# A minibinder meets a DUF2237 domain

Our starting design is an 80-residue minibinder that lays its strands against a loop-rich face of the target, a DUF2237 domain-containing protein from Ustilaginomycotina. Every structure and every change in binding here comes from computation, not measurement.

Here is the target: MDRPLNVFGRPLTQCGTNPMTGFYRDGYCNTGTADGGSHTVAAVVSQKWLEFSASKGNDLRPILSDGCPWCLCVSRWKQSFDAFKRGELPKEGVPKVKLDATHQHALVVVSLEDLQGFAFEDGRGGSGAQDPARGGPIR

And here is the starting binder: NRKEIEKLIKKNIKKAIKKELGKGSLDFKIKSFEFSPKSKKILEVDVLIKYKGKSEIYMFILNIKKQELGSEDNFLDKIR

Folding the sequences together gives this model.
Amino acid sequence: MDRPLNVFGRPLTQCGTNPMTGFYRDGYCNTGTADGGSHTVAAVVSQKWLEFSASKGNDLRPILSDGCPWCLCVSRWKQSFDAFKRGELPKEGVPKVKLDATHQHALVVVSLEDLQGFAFEDGRGGSGAQDPARGGPIR
Amino acid sequence: NRKEIEKLIKKNIKKAIKKELGKGSLDFKIKSFEFSPKSKKILEVDVLIKYKGKSEIYMFILNIKKQELGSEDNFLDKIR
């Protein structure tokens, strides 16, 4: 497997470089067996999420601000999603997800349907509107 | 200097592990650390941890001024 795939089975796109993110610090939400956190969810964080996550022992406010792209650990994204489902966090507190930049390994923990409910810039261009992509870890 | 920063990181990791495990400890090695470009007192730290037969890299955020270690990937929450 020479290229990482997103949640649609297409080539993974870049999450962001300002700030530089990703387990390998190359702007991609790529992962591997050494990545204990599974930094696979390409998120656009909000101030509400930054405050929520800080209250849960993950204070990224010194390095991130509202609107920053960041490769989140899937468990931290799920944490906010579960809090929303329990009525403890408003919907805007769950980070929006750049689906084309979200690694398919995130699907071990969360469903594509749940991620799609928080898609970043939903009307901008569906994740299926790209050039044909080939490959995947399961071929 | 890097040696003194490394000792500070180790001190805070040991403190956090002791807090979560009580008496216990676990094997870890600092793989890398970087000062945040947005804050002169924040370190982003990658730590190789051997726990329950697995060796994985976990990411921590250390506020040097407050001596507070946060777990970006909730590892500390998972070892309780």

Let's see how it sits. On the binder's third strand, I57 rests on target F23 and makes backbone hydrogen bonds with target A34 and G36. Binder E56 and Y58 lie against that same glycine, while binder M59 and I61 meet target H39 and L60, respectively. On the second strand, binder D46 forms a salt bridge with target R25, and binder I42 touches target P62. Nearby, binder K38 leans on target I63.

On the fourth strand, binder S71 hydrogen-bonds through its backbone to target G57 and R76. In the loop that follows, binder D73 lies against target G37 and C73, and binder N74 engages target S75 and R76.

Each candidate makes one replacement in the running best, which for now is this starting design.

## The third and fourth strands and the adjoining loop

We begin with E72→R, and predicted affinity decreases sharply. Binder E72, on the fourth strand, only grazes target H39, N58, L60, W70, C73 and R76. With arginine, the binder cannot be placed reliably, so we have no new contacts to read. A longer, positive side chain may be unwelcome near target R76.

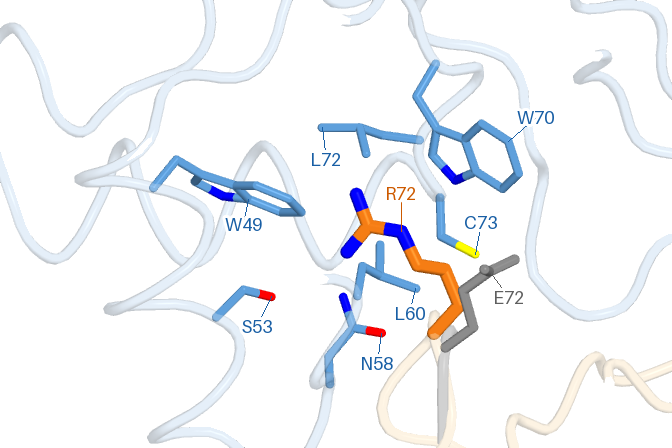
Binder E72→R is laid onto the earlier pose, with the old side chain gray, the new one orange, and target residues including N58, L60 and W70 blue. Each close-up shows one of several predicted models, with close polar atoms joined by dashes; the text goes by what most predictions agree on, which may be fewer bonds.

Next comes Y58→T, on the third strand, which is expected to be a weaker binder. The tyrosine lies against target G36, and without it the binding position becomes uncertain. Glycine leaves its backbone exposed for a broad ring to cover, and threonine is probably too small for that job.

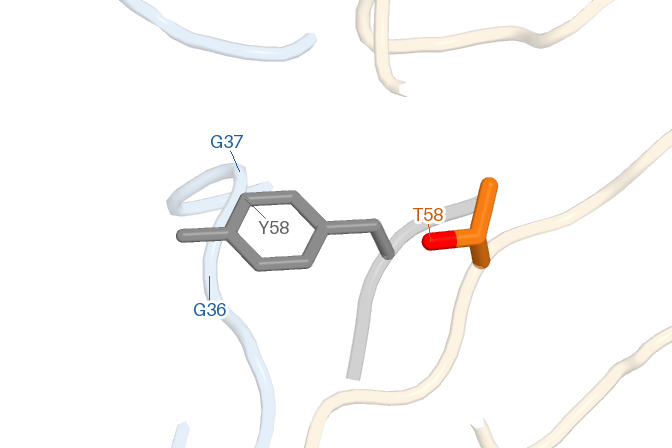
Binder Y58→T is shown beside target G36 and G37.

One position back, I57→F underperforms in silico. The isoleucine touches target F23 while its backbone pairs with the target loop. You might imagine two phenylalanines stacking, but no dependable complex emerges. Perhaps the ring cannot fit while that backbone pairing holds.

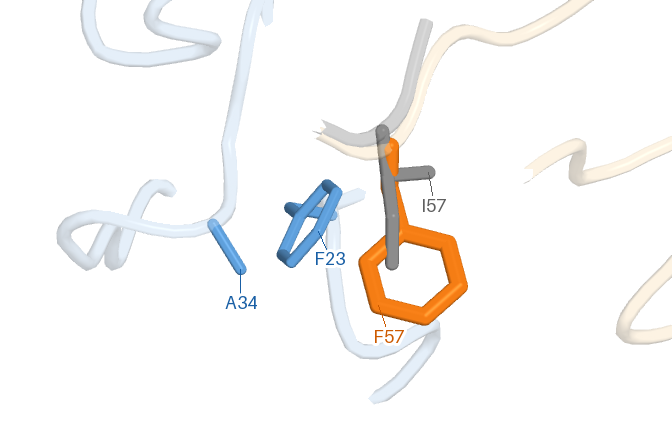
Binder I57→F appears with target F23 and A34.

What about I57→L? Predicted affinity is lower, and the binder's placement is again unresolved. Leucine matches isoleucine in size and oily character but branches one carbon farther out. That suggests shape matters against target F23, or that the strand benefits from isoleucine's preference for an extended backbone.

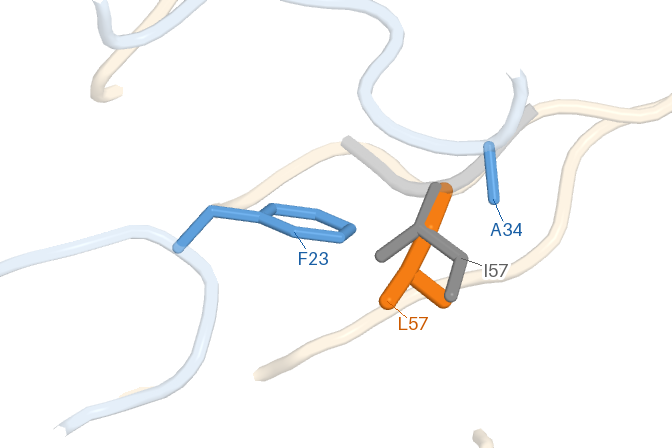
Target F23 and A34 accompany binder I57→L.

In the loop after the fourth strand, D73→Y lowers predicted affinity. The aspartate sits against target G37 and C73, whereas the tyrosine candidate has no trustworthy arrangement. One reading is that there is little room here for a ring.

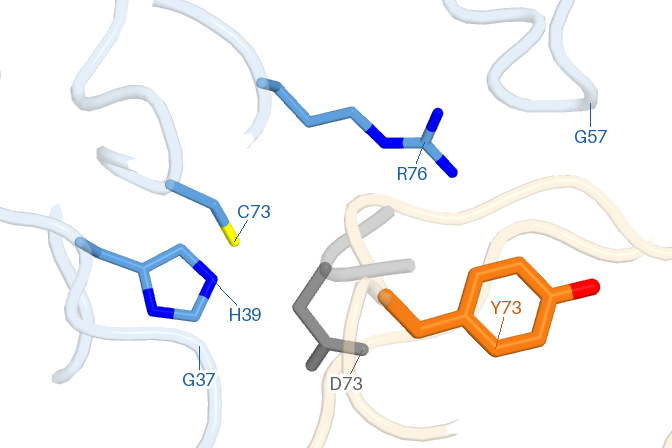
Binder D73→Y is drawn among target G37, H39, G57, C73 and R76.

At the same position, D73→E also underperforms in silico. Glutamate keeps the charge and adds one carbon, yet we can no longer say where the binder sits. Since both replacements enlarge the side chain, crowding near target G37 and C73 is a plausible cause.

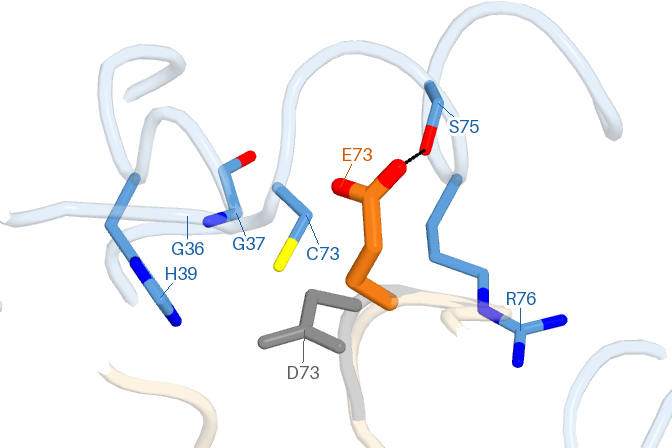
Binder D73→E is shown with target residues including G37, C73, S75 and R76.

Back on the fourth strand, E72→L gives what is expected to be a weaker binder. Leucine might seem suited to target L60 and W70, which the glutamate brushes, but the model settles on no convincing fit. The acidic group may contribute more than its light contacts suggest.

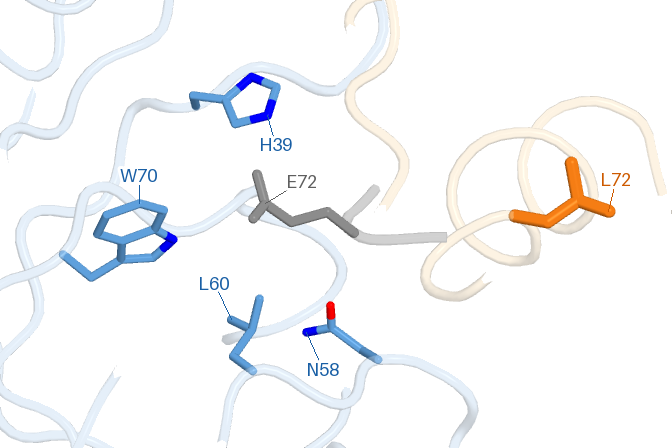
Binder E72→L is overlaid on the earlier pose near target H39, N58, L60 and W70.

## The binder loop beside target I63

With S36→W, predicted affinity decreases. This binder serine sits in a loop and only just reaches target I63. Tryptophan offers much more nonpolar surface, but yields no reliable complex. Its bulk, or the loss of the serine hydroxyl, could be responsible.

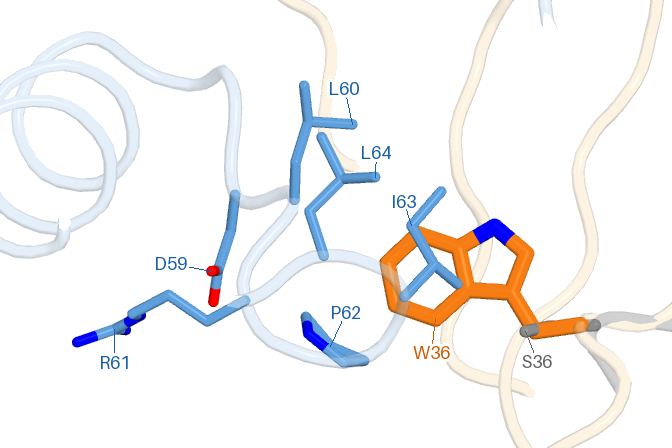
Binder S36→W is placed on the earlier pose alongside target D59 through L64.

Now take S36→A: predicted affinity is far lower, with the placement again in doubt. Alanine is small, so bulk cannot explain both results. The faint contact with target I63 doesn't explain them either, although both replacements remove a hydroxyl that might help organize the loop.

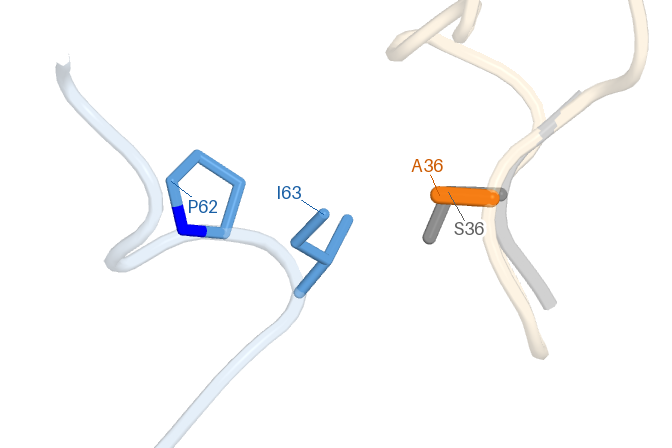
Binder S36→A is superimposed on the earlier pose beside target P62 and I63.

## Across the strands, from target R25 to R76

On the second strand, D46→L leaves predicted affinity about the same. The salt bridge to target R25 disappears, and leucine finds no lasting partner. However, binder E72 now pairs with that arginine, and the backbone of binder D73 gains a hydrogen bond to target R76. These gains may offset the loss. The replacement is not carried forward.

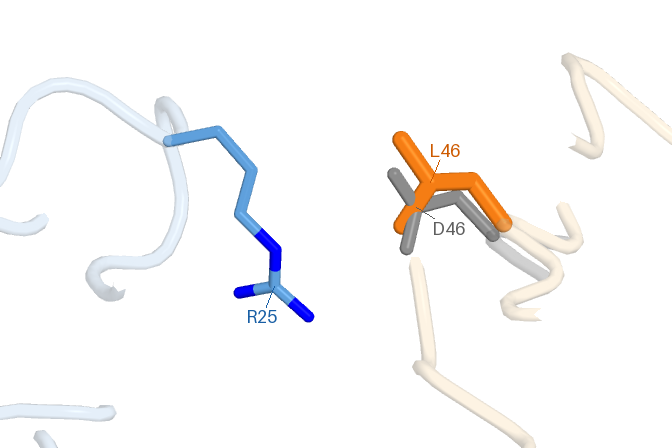
Binder D46→L is shown with target R25.

The next candidate, Y58→F, underperforms in silico. It keeps the ring of the residue lying on target G36 and drops only the hydroxyl, yet its position on the target is unclear. Together with threonine, this suggests that the whole tyrosine matters, though the contacts reveal no specific role for its hydroxyl.

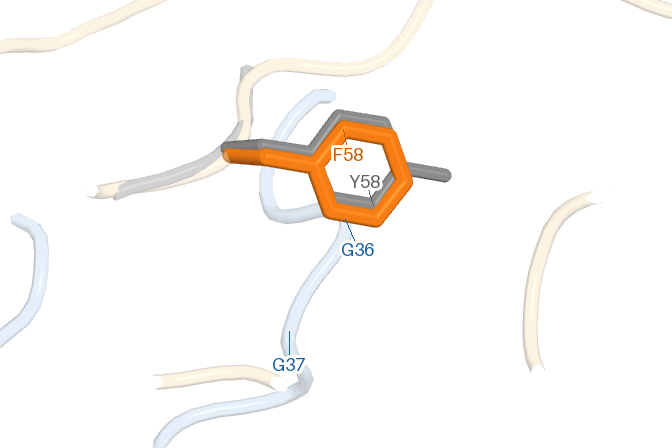
Target G36 and G37 are drawn next to binder Y58→F.

With E72→K, we get what is expected to be a much weaker binder. No credible geometry replaces the glutamate's light contacts around target H39 and W70. Notice the pattern: neutral leucine costs something, and either positive residue costs more. We can infer a preference for negative charge here, perhaps because of the nearby target arginines.

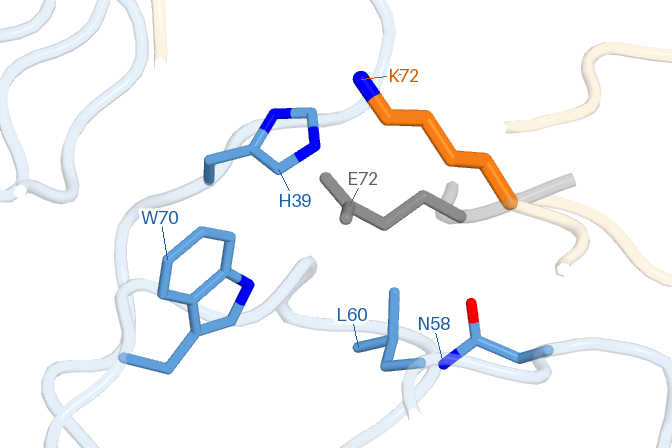
Binder E72→K appears among target H39, N58, L60 and W70.

Next door, D73→G increases predicted affinity greatly. The aspartate's packing against target G37 and C73 gives way to hydrogen bonds from the glycine backbone to target N58 and R76. Glycine has no side chain and can adopt unusual backbone angles, so it may let the loop settle closer. That would fit the results for tyrosine and glutamate.

The change spreads, too. Binder K38 gains hydrogen bonds to target S65 and the backbone of target L64, and binder M59 shifts from target H39 to W70. Backbone pairing is lost between binder I57 and target G36, and between binder S71 and target G57. This candidate becomes the running best.

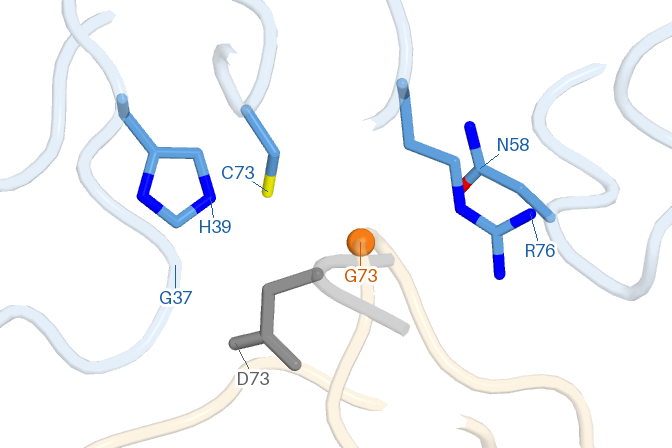
Binder D73→G is shown with target G37, H39, N58, C73 and R76.

On that glycine background, I57→T underperforms by a wide margin in silico. In the running best, the isoleucine still touches target F23 and pairs with the backbone of target A34; with threonine, the docking is uncertain. Threonine branches at the same carbon but is smaller and polar. Across the variants, this position seems to need both isoleucine's shape and its nonpolar surface.

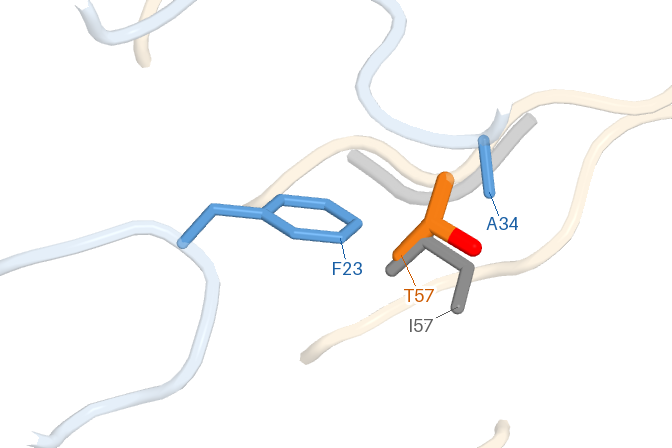
Binder I57→T is drawn beside target F23 and A34.

## The second strand against target I63

For E44→M, predicted affinity is higher. Both side chains lie against target I63, but methionine offers a flexible, nonpolar partner, which probably suits isoleucine better than a charged group does. Nearby, binder S36 gains a hydrogen bond to the backbone of target P62, and binder K38 comes to rest on target L64. Binder E72 loses a hydrogen bond to target W70. We keep this replacement, so the running best now carries both D73→G and E44→M.

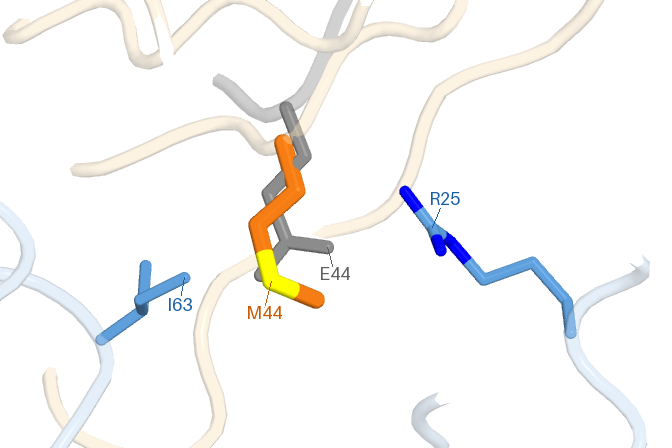
Binder E44→M appears with target R25 and I63.

## The binder helix near target R76

In the binder's second helix, D77→E decreases predicted affinity. The aspartate scarcely reaches target R76, while the longer glutamate forms a salt bridge with it. That looks attractive, so the contacts don't account for the outcome. An exposed salt bridge can bring little net benefit, because both charges already interact well with water.

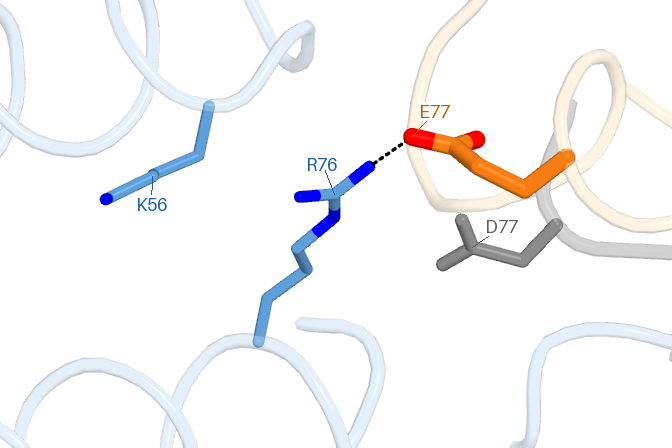
Binder D77→E is shown near target K56 and R76.

At the same site, D77→W is expected to be a far weaker binder than the running best. The light touch on target R76 goes, and tryptophan makes no consistent contact of its own. Hydrogen bonds appear from binder E72 to target W70 and from binder N74 to target R76, while binder K78 loses its bond to the backbone of target G36. Since glutamate also falls short, the small aspartate may help position this helix.

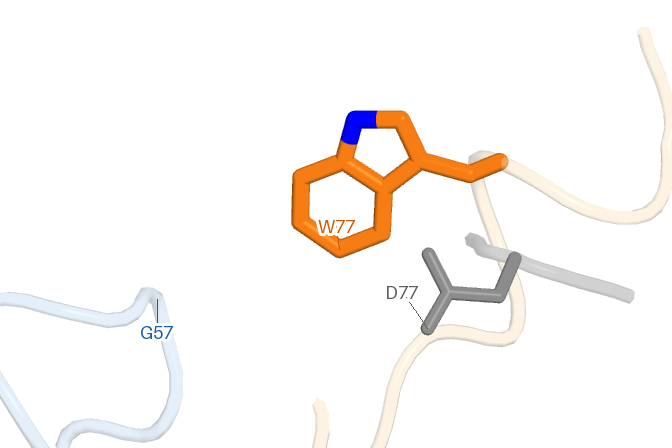
For binder D77→W, the old binder is laid onto the new pose near target G57.

## The whole interface

The overall best design carries D73→G and E44→M, and its predicted affinity is far higher than that of the start. Its interface is modelled with confidence.

Here is its sequence: NRKEIEKLIKKNIKKAIKKELGKGSLDFKIKSFEFSPKSKKILMVDVLIKYKGKSEIYMFILNIKKQELGSEGNFLDKIR

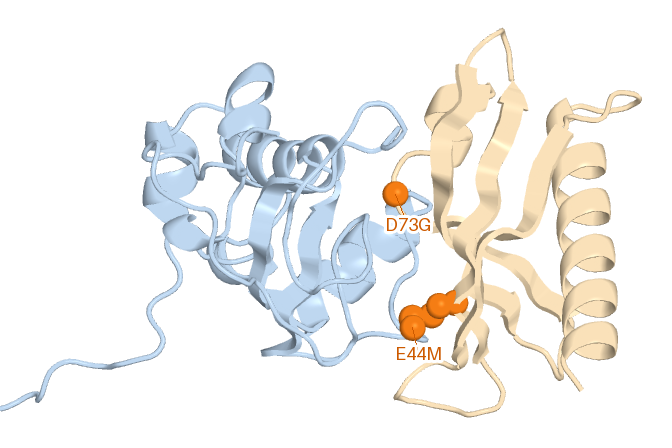
The final complex has the target in pale blue and the binder in pale orange, with binder replacements E44→M and D73→G as orange spheres.

So what does this target want? The predictions favor nonpolar side chains over the patch formed by target L60, P62 and I63, supplied by binder I42, M44 and I61. Beside them, binder S36 and K38 provide hydrogen bonds to the same target loop. Along the third strand, the favored arrangement has binder I57 on target F23, binder Y58 on target G36, and binder M59 on target W70.

They also favor glutamate at binder position 72, which ends up hydrogen-bonded to target H39, and glycine at binder position 73, whose backbone reaches target N58 and R76. Binder N74 and K78 bond to the backbone of target G36. The salt bridge from binder D46 to target R25 remains, though it appears dispensable in the starting design.

As for what to avoid in the binder, the predictions argue against positive charge at 72, bulk at 73 and larger side chains at 77. They also discourage replacing S36, I57 or Y58, where even close chemical relatives lower predicted affinity.